# Shaping a minibinder for a YtkA-like domain

The target is a YtkA-like domain-containing protein from Actinomycetota.

Target sequence: MRLLVGGVLVAALAGCGGHGTSSTATRAKPSIRVRLSADSHHPRVGKPWHYEVRVTDAAGKPVPAVVHLQILFGGAPVGQVGRHRVAHGVWRETIGTGANAPFPARARGVRLVFQAVVTALGQTKKANYWVTVK

Starting binder: MTPEERRARLRRILDTMMYYLENFLIMSSEEDRELRRVAEARMREILREAGAEDLLAEFEEFARRLEEAEAQQ

Here is the predicted structure of the unmutated complex.
């Protein structure tokens, strides 16, 4: 009588099916959530514009973060707005007036992206907020 | 969009990039120079994709003058 023993050999060879989980000792880094919001998508030249960055873990708990704000144009960083260390995962700022205003009259009608680059819990994540200057 | 409207938009995009390169990424460190190179490359890509050879030539001259001004610092 012939017996099928191929299944036993396959099981022995297939014992190493853990290819994508080799990070066990280093642990996958916890997910972070980044939310960037603002007064409007239409900052007016020379007028105040309020924005907020919130940084949490996956459970919604605020976490310490470094928040770097910049302006993108055509997908390239073209202006640096600021870099802030926050202890409780929240950064709020009013900008748009004074010498450091990132929304010049020359940019009226142009699509820009206000970007938060956030480092927290060993990860870096980006949040975008499109604007068109008025 | 008419060709004239497309051209006017492209002109505004170019002027905006030149403003930012001149005023916000001005060359004060190696990191700033690298950011400038990235932004310049993107502007060239946009102009080439639009087929705007005259605007590309204008941008190349601008970039050359900006590099010369940095070198004279």
């Amino acid at each position: 009588m012939r017996l099928l023993v191929g299944g036993v050999l396959v099981a022995a060879l297939a014992g190493c099916g853990g290819h994508g989980t080799s990070s066990t000792a280093t642990r996958a880094k916890p997910s972070i959530r980044v939310r960037l919001s603002a007064d409007s998508h239409h900052p007016r030249v020379g007028k105040p514009w309020h924005y907020e960055v919130r940084v949490t873990d996956a459970a919604g708990k605020p976490v310490p973060a470094v928040v770097h704000l910049q302006i993108l144009f055509g997908g390239a960083p073209v202006g640096q707005v600021g870099r802030h260390r926050v202890a409780h995962g929240v950064w709020r700022e009013t900008i748009g007036t004074g010498a450091n205003a990132p929304f010049p009259a020359r940019a009226r009608g142009v699509r820009l992206v206000f970007q938060a680059v956030v480092t927290a819990l060993g990860q870096t994540k980006k949040a975008n907020y499109w604007v068109t200057v008025k | 969009m008419t060709p004239e409207e497309r051209r006017a938009r492209l002109r505004r995009i170019l002027d905006t990039m030149m403003y930012y390169l001149e005023n916000f990424l001005i060359m004060s460190s190696e990191e700033d120079r690298e950011l400038r190179r990235v932004a310049e490359a993107r502007m060239r890509e946009i102009l080439r994709e639009a087929g705007a050879e005259d605007l590309l030539a204008e941008f190349e001259e601008f970039a050359r003058r900006l590099e010369e001004a940095e070198a004279q610092q």

All structures and effects described here are a model's predictions, plausible but untested by experiment.

## Step 1. I13L/A39I

The starting binder is our first template, the design each variant is compared with. The model cannot place it reliably, so I13 in helix 1 and A39 in helix 2 have no known partners. What happens if one is reshaped and the other enlarged?

Result: The variant is less likely to bind, by the model. Its position stays uncertain, so contacts cannot explain why.

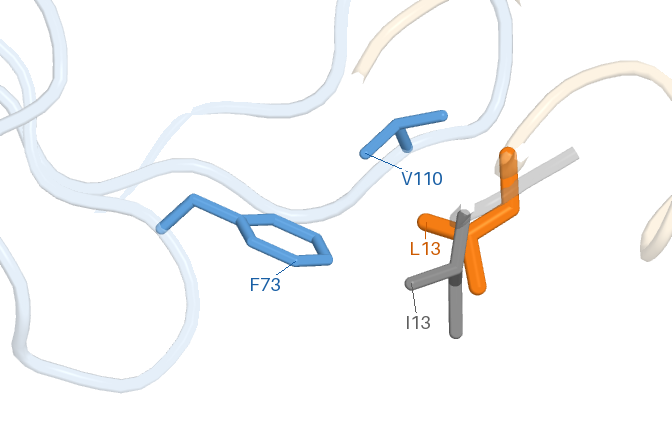
I13L near target F73 and V110, with the old side chain gray, the new one orange and target residues blue. Each close-up shows one of several predicted models, with close polar atoms joined by dashes; the discussion ignores those that don't recur across predictions.

## Step 2. Y19R/L35F

What about a positive charge for Y19 in helix 1 and an aromatic ring for L35 in helix 2, neither of which has an established contact?

Result: The model again finds binding less likely, with no dependable pose to interpret. The template stays.

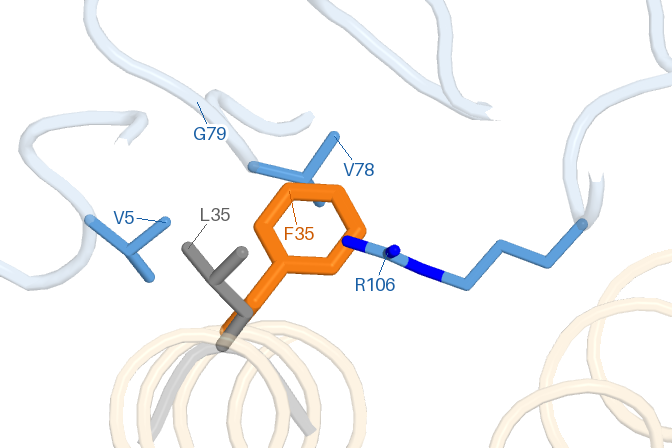
L35F with target V5, V78, G79 and R106.

## Step 3. D15Y/L25M

D15 in helix 1 and L25 in the connecting loop also lack known partners. How do a ring and a more flexible hydrophobic chain fare there?

Result: Binding is about as likely as before, by the model. The binder still has no settled position, and neither swap is kept.

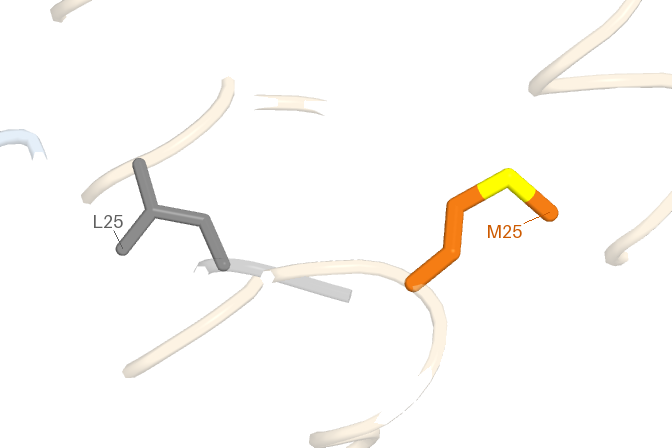
L25M, with no target residue close enough to draw.

## Step 4. Y19R/R42L

Suppose Y19R comes with leucine in place of R42, a helix 2 residue with no assigned contact. What follows?

Result: This pair is predicted to be less likely to bind, and remains unplaced. Y19R now appears in two losing variants, though never alone.

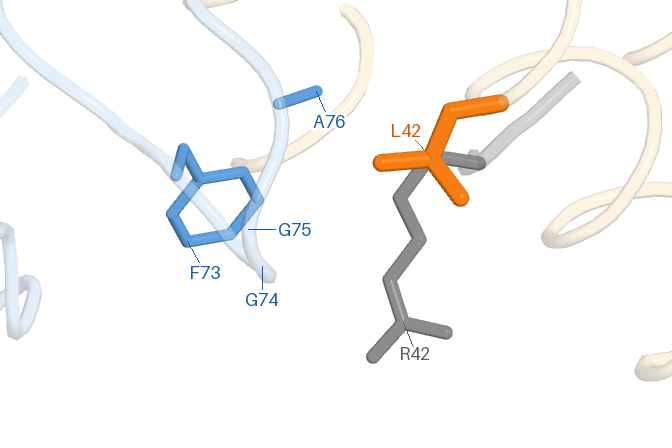
R42L beside target F73, G74, G75 and A76.

## Step 5. I13K/M18Q/L35N

I13 and M18 in helix 1 and L35 in helix 2 are hydrophobic, with no known partners. What if all three become polar?

Result: The model rates this binder more likely to bind, and it becomes the template. A defined pose appears: K13 rests against target F73 and N35 against target P77, while Q18 has no consistent partner. Lysine can lay its hydrocarbon stem on a ring and leave its charge in water. Removing exposed hydrophobic surface may also discourage competing poses, but the swaps share the credit.

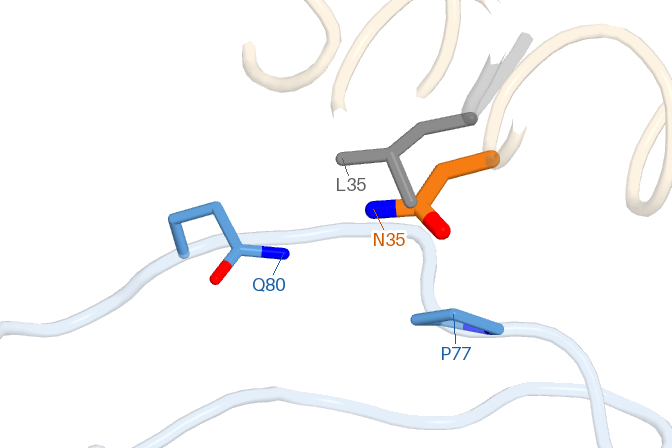
L35N beside target P77 and Q80.

## Step 6. T16W/Y20I/N35V

Binder T16 touches target F73, A107 and V110 and hydrogen-bonds to the R106 backbone. Binder Y20 meets target V78, P104 and L112 and hydrogen-bonds to the P102 backbone, while N35 lies on target P77. How do hydrophobic replacements compare?

Result: Binding becomes far less likely, by the model, and the defined pose disappears. Tryptophan may crowd position 16, and isoleucine lacks tyrosine's reach and hydroxyl. The template is unchanged.

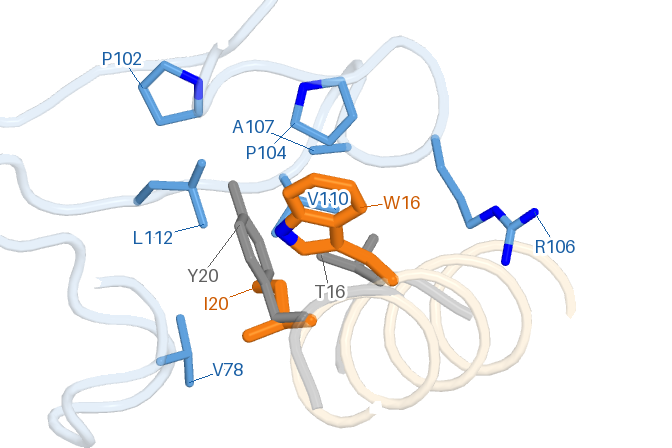
T16W/Y20I among target V78, P102, P104, R106, A107, V110 and L112.

## Step 7. T16A/E31T

Binder T16 has its hydrogen bond to target R106, and E31 in helix 2 forms a salt bridge with target R83. What do shorter side chains do here?

Result: The variant is far more likely to bind, by the model, and both swaps enter the template. A16 sits against target A107, and T31 makes no lasting contact. Perhaps alanine, which favors helices, lets helix 1 settle more snugly, outweighing the lost polar bonds. This pair cannot establish which swap matters.

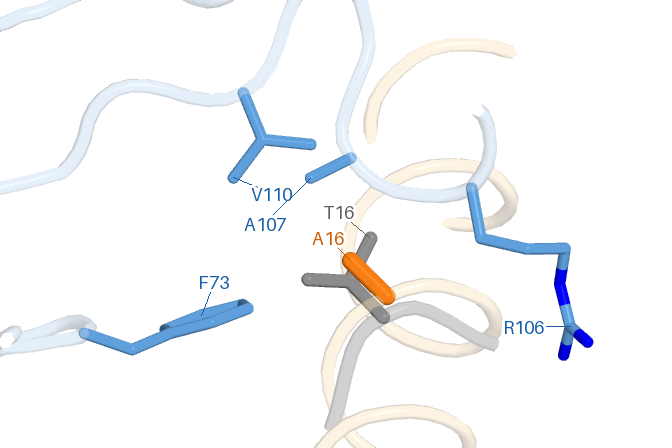
T16A with target F73, R106, A107 and V110.

## Step 8. R9L/E40I

Neither R9 in helix 1 nor E40 in helix 2 keeps contact with the target. Does trading their charges for hydrophobic chains matter?

Result: The predicted chance of binding is essentially unchanged, so the template stands. L9 grazes target G109, I40 stays clear, and binder K13 adds a contact with target V110. These additions seem too peripheral to count.

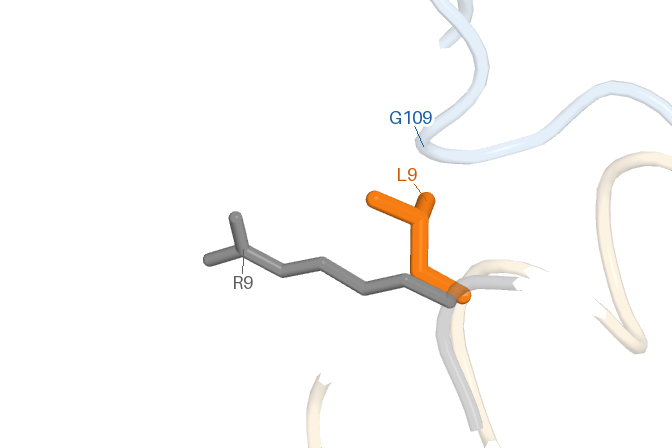
R9L near target G109.

## Step 9. R9L/I26A/T31E

Binder R9, loop residue I26 and T31 all lack regular target partners. What happens when R9L accompanies a trimmed loop side chain and the original glutamate?

Result: The model finds binding about equally likely, and nothing is carried forward. L9 brushes target G109, K13 again reaches target V110, and A26 has no partner. E31 only skims target H68 and R83. Tolerance of glutamate here suggests that T16A mattered more in step 7.

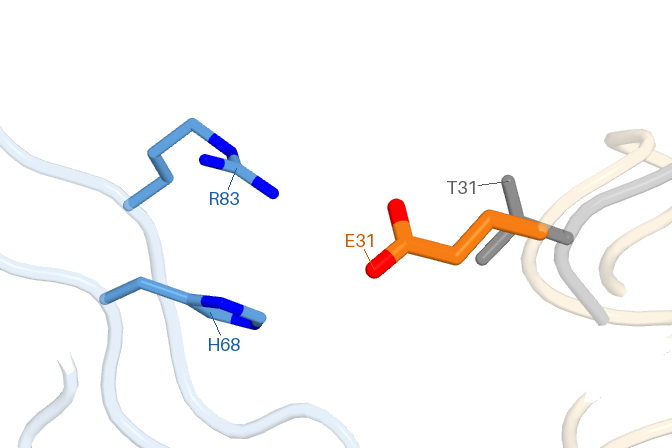
T31E near target H68 and R83.

## Step 10. R12Y/K13Y

In helix 1, R12 lightly touches target R106, R108 and V110, and K13 lies against target F73. How would two tyrosines serve?

Result: They leave the binder far less likely to bind, by the model, and without a reliable pose. Stiff rings may fit this edge poorly compared with flexible, charged chains. Both swaps are dropped.

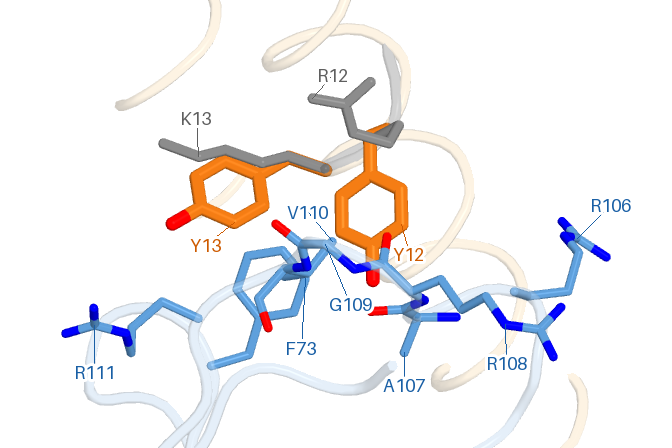
R12Y/K13Y with target F73 and the stretch from R106 to R111.

## Step 11. M17F/N35S

M17 in helix 1 packs against target F73 and V78, and binder N35 against target P77. What comes of enlarging the first and shortening the second?

Result: Predicted binding is less likely, and the template holds. F17 keeps methionine's partners, while S35 scarcely reaches P77. Binder Y20, L21 and F24 gain contacts with target I71, V78 and A101, respectively. The contacts do not readily explain the decline, though a rigid ring could fit less comfortably than methionine.

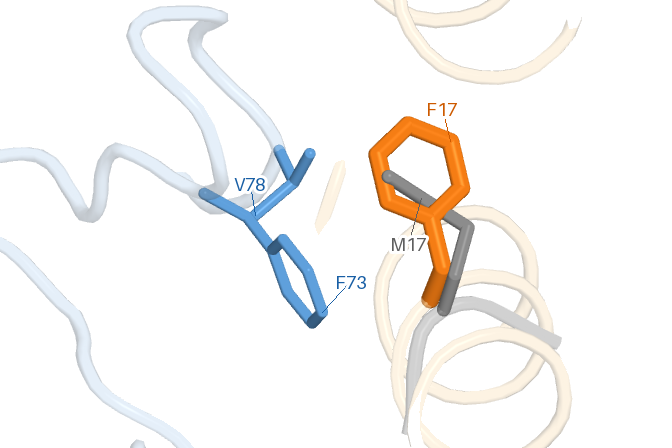
M17F against target F73 and V78.

## Step 12. K13I/A16T/N35K

Binder K13, A16 and N35 touch target F73, A107 and P77, respectively. What if the first two revert and the third becomes lysine?

Result: By the model, this variant is far less likely to bind, and it is set aside. All three contacts survive. There are even new hydrogen bonds, from binder T16 to the target R106 backbone, K35 to target Q70, and R12 to the target R108 backbone. Contacts alone therefore miss the cause. Isoleucine and threonine both branch near the backbone, which may hinder the helix's fit.

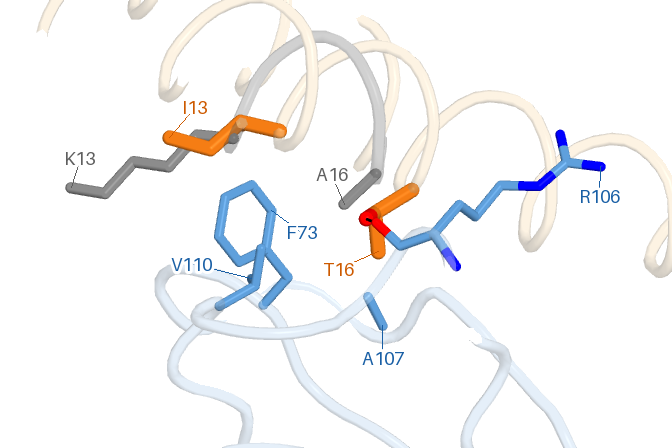
A16T/K13I with target F73, R106, A107 and V110.

## Step 13. K13I/Q18M/N35L

Binder K13 and N35 rest on target F73 and P77, and Q18 now grazes target R106. With A16 and T31 in place, what does undoing step 5 do?

Result: The model judges binding far less likely and can no longer place the binder. At least one of these polar residues apparently still matters, and the template keeps all three.

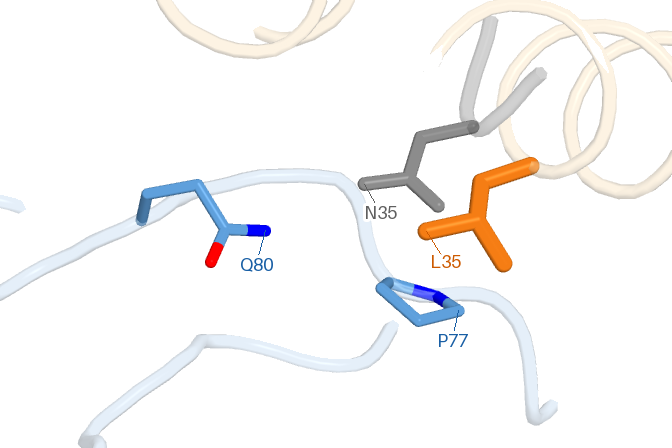
N35L beside target P77 and Q80.

## Step 14. Y20H/N35D

Binder Y20 spans target V78, P104 and L112 and hydrogen-bonds to the P102 backbone, while N35 touches target P77. How do a smaller ring and an acid compare?

Result: Binding is far less likely, by the model, with no stable pose, so the template remains. Histidine probably cannot both fill the hydrophobic site and reach P102, although aspartate's charge could also contribute.

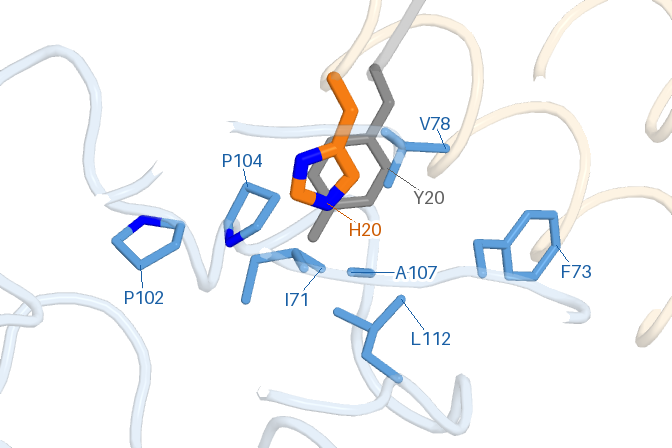
Y20H among target I71, F73, V78, P102, P104, A107 and L112.

## Step 15. M27G/E40I

Binder M27 in the loop and E40 in helix 2 have no steady target partners. What do glycine and isoleucine bring?

Result: The binder is more likely to bind, by the model, and becomes the template. Neither new residue engages the target, but binder F24 gains target A101 and P102, and M43 gains target F73. Glycine may ease the turn between the helices. E40I made no apparent difference alongside R9L, which points toward M27G without isolating it.

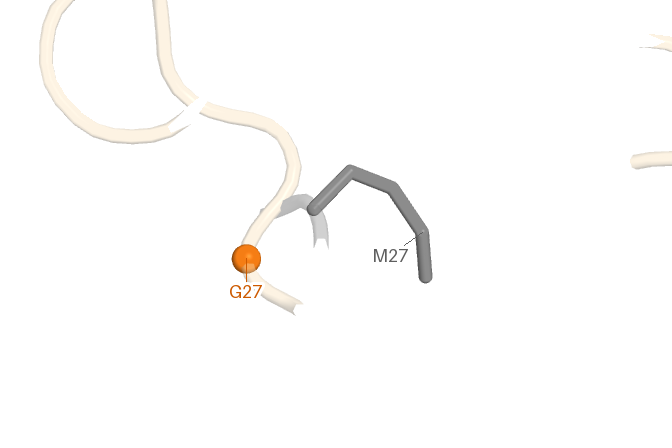
M27G, with no target residue close enough to draw.

## Step 16. K13I/A16T

Binder K13 still meets target F73, and A16 target A107. What happens when only these two revert?

Result: The model makes binding far less likely, and the template is retained. I13 touches target F73, T16 touches F73 and A107, and binder R12 gains target V110. However, binder Y20 loses target A107 and M43 loses target F73. The branched pair may disturb how both helices sit, and the drop occurs even with N35 intact.

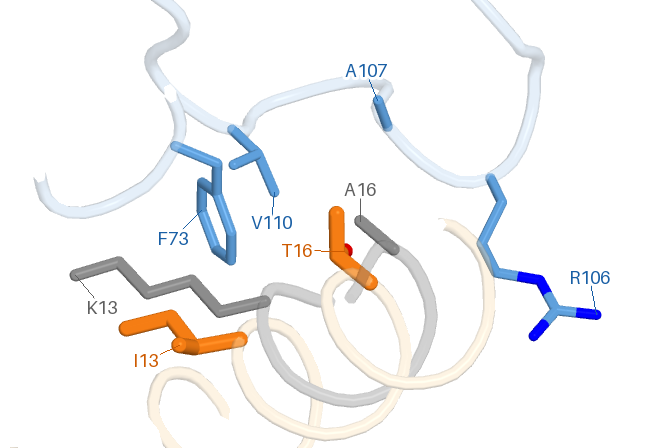
A16T/K13I beside target F73, R106, A107 and V110.

## What this target wants

The best design is the template from step 15, carrying I13K/T16A/M18Q/M27G/E31T/L35N/E40I. It has a confidently modelled interface and is predicted to be far more likely to bind than the start.

Final binder: MTPEERRARLRRKLDAMQYYLENFLIGSSETDRENRRVAIARMREILREAGAEDLLAEFEEFARRLEEAEAQQ

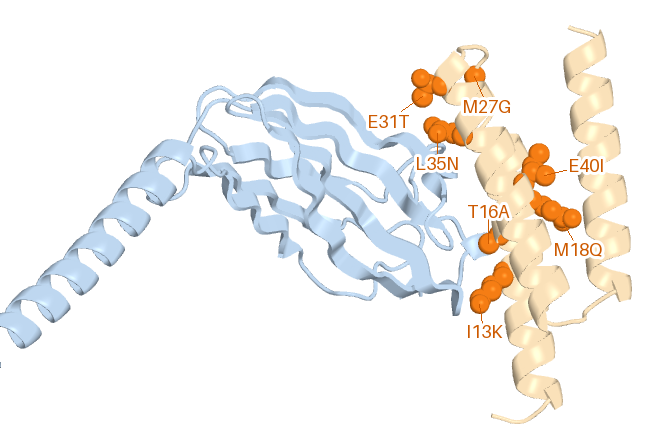
The final complex, with the target pale blue, the binder pale orange and side chains changed from the start as orange spheres.

The predictions favor covering the hydrophobic strand surface around target F73 and V78. Binder K13, M17, M43 and I46 surround F73, while M17 and L25 meet V78. Binder Y20 reaches both, along with target P104, A107 and L112, and hydrogen-bonds to the P102 backbone, a role suited to a large ring with a hydroxyl.

At the edges, binder Y19 lies on target P104 and R106, and F24 on the target loop from N100 to P102. Binder V38 and R42 touch target A76, and R42 also hydrogen-bonds to the target G74 backbone.

The model prefers flexible lysine at binder position 13 together with small alanine at 16, facing target A107. It also favors keeping polar Q18 and N35 and a glycine in the loop, although every swap was tested in combination. The predictions argue against the branched I13/T16 pair, paired rings at 12 and 13, and smaller replacements for Y20. Extra contacts or hydrogen bonds alone are a poor guide to which design the model favors.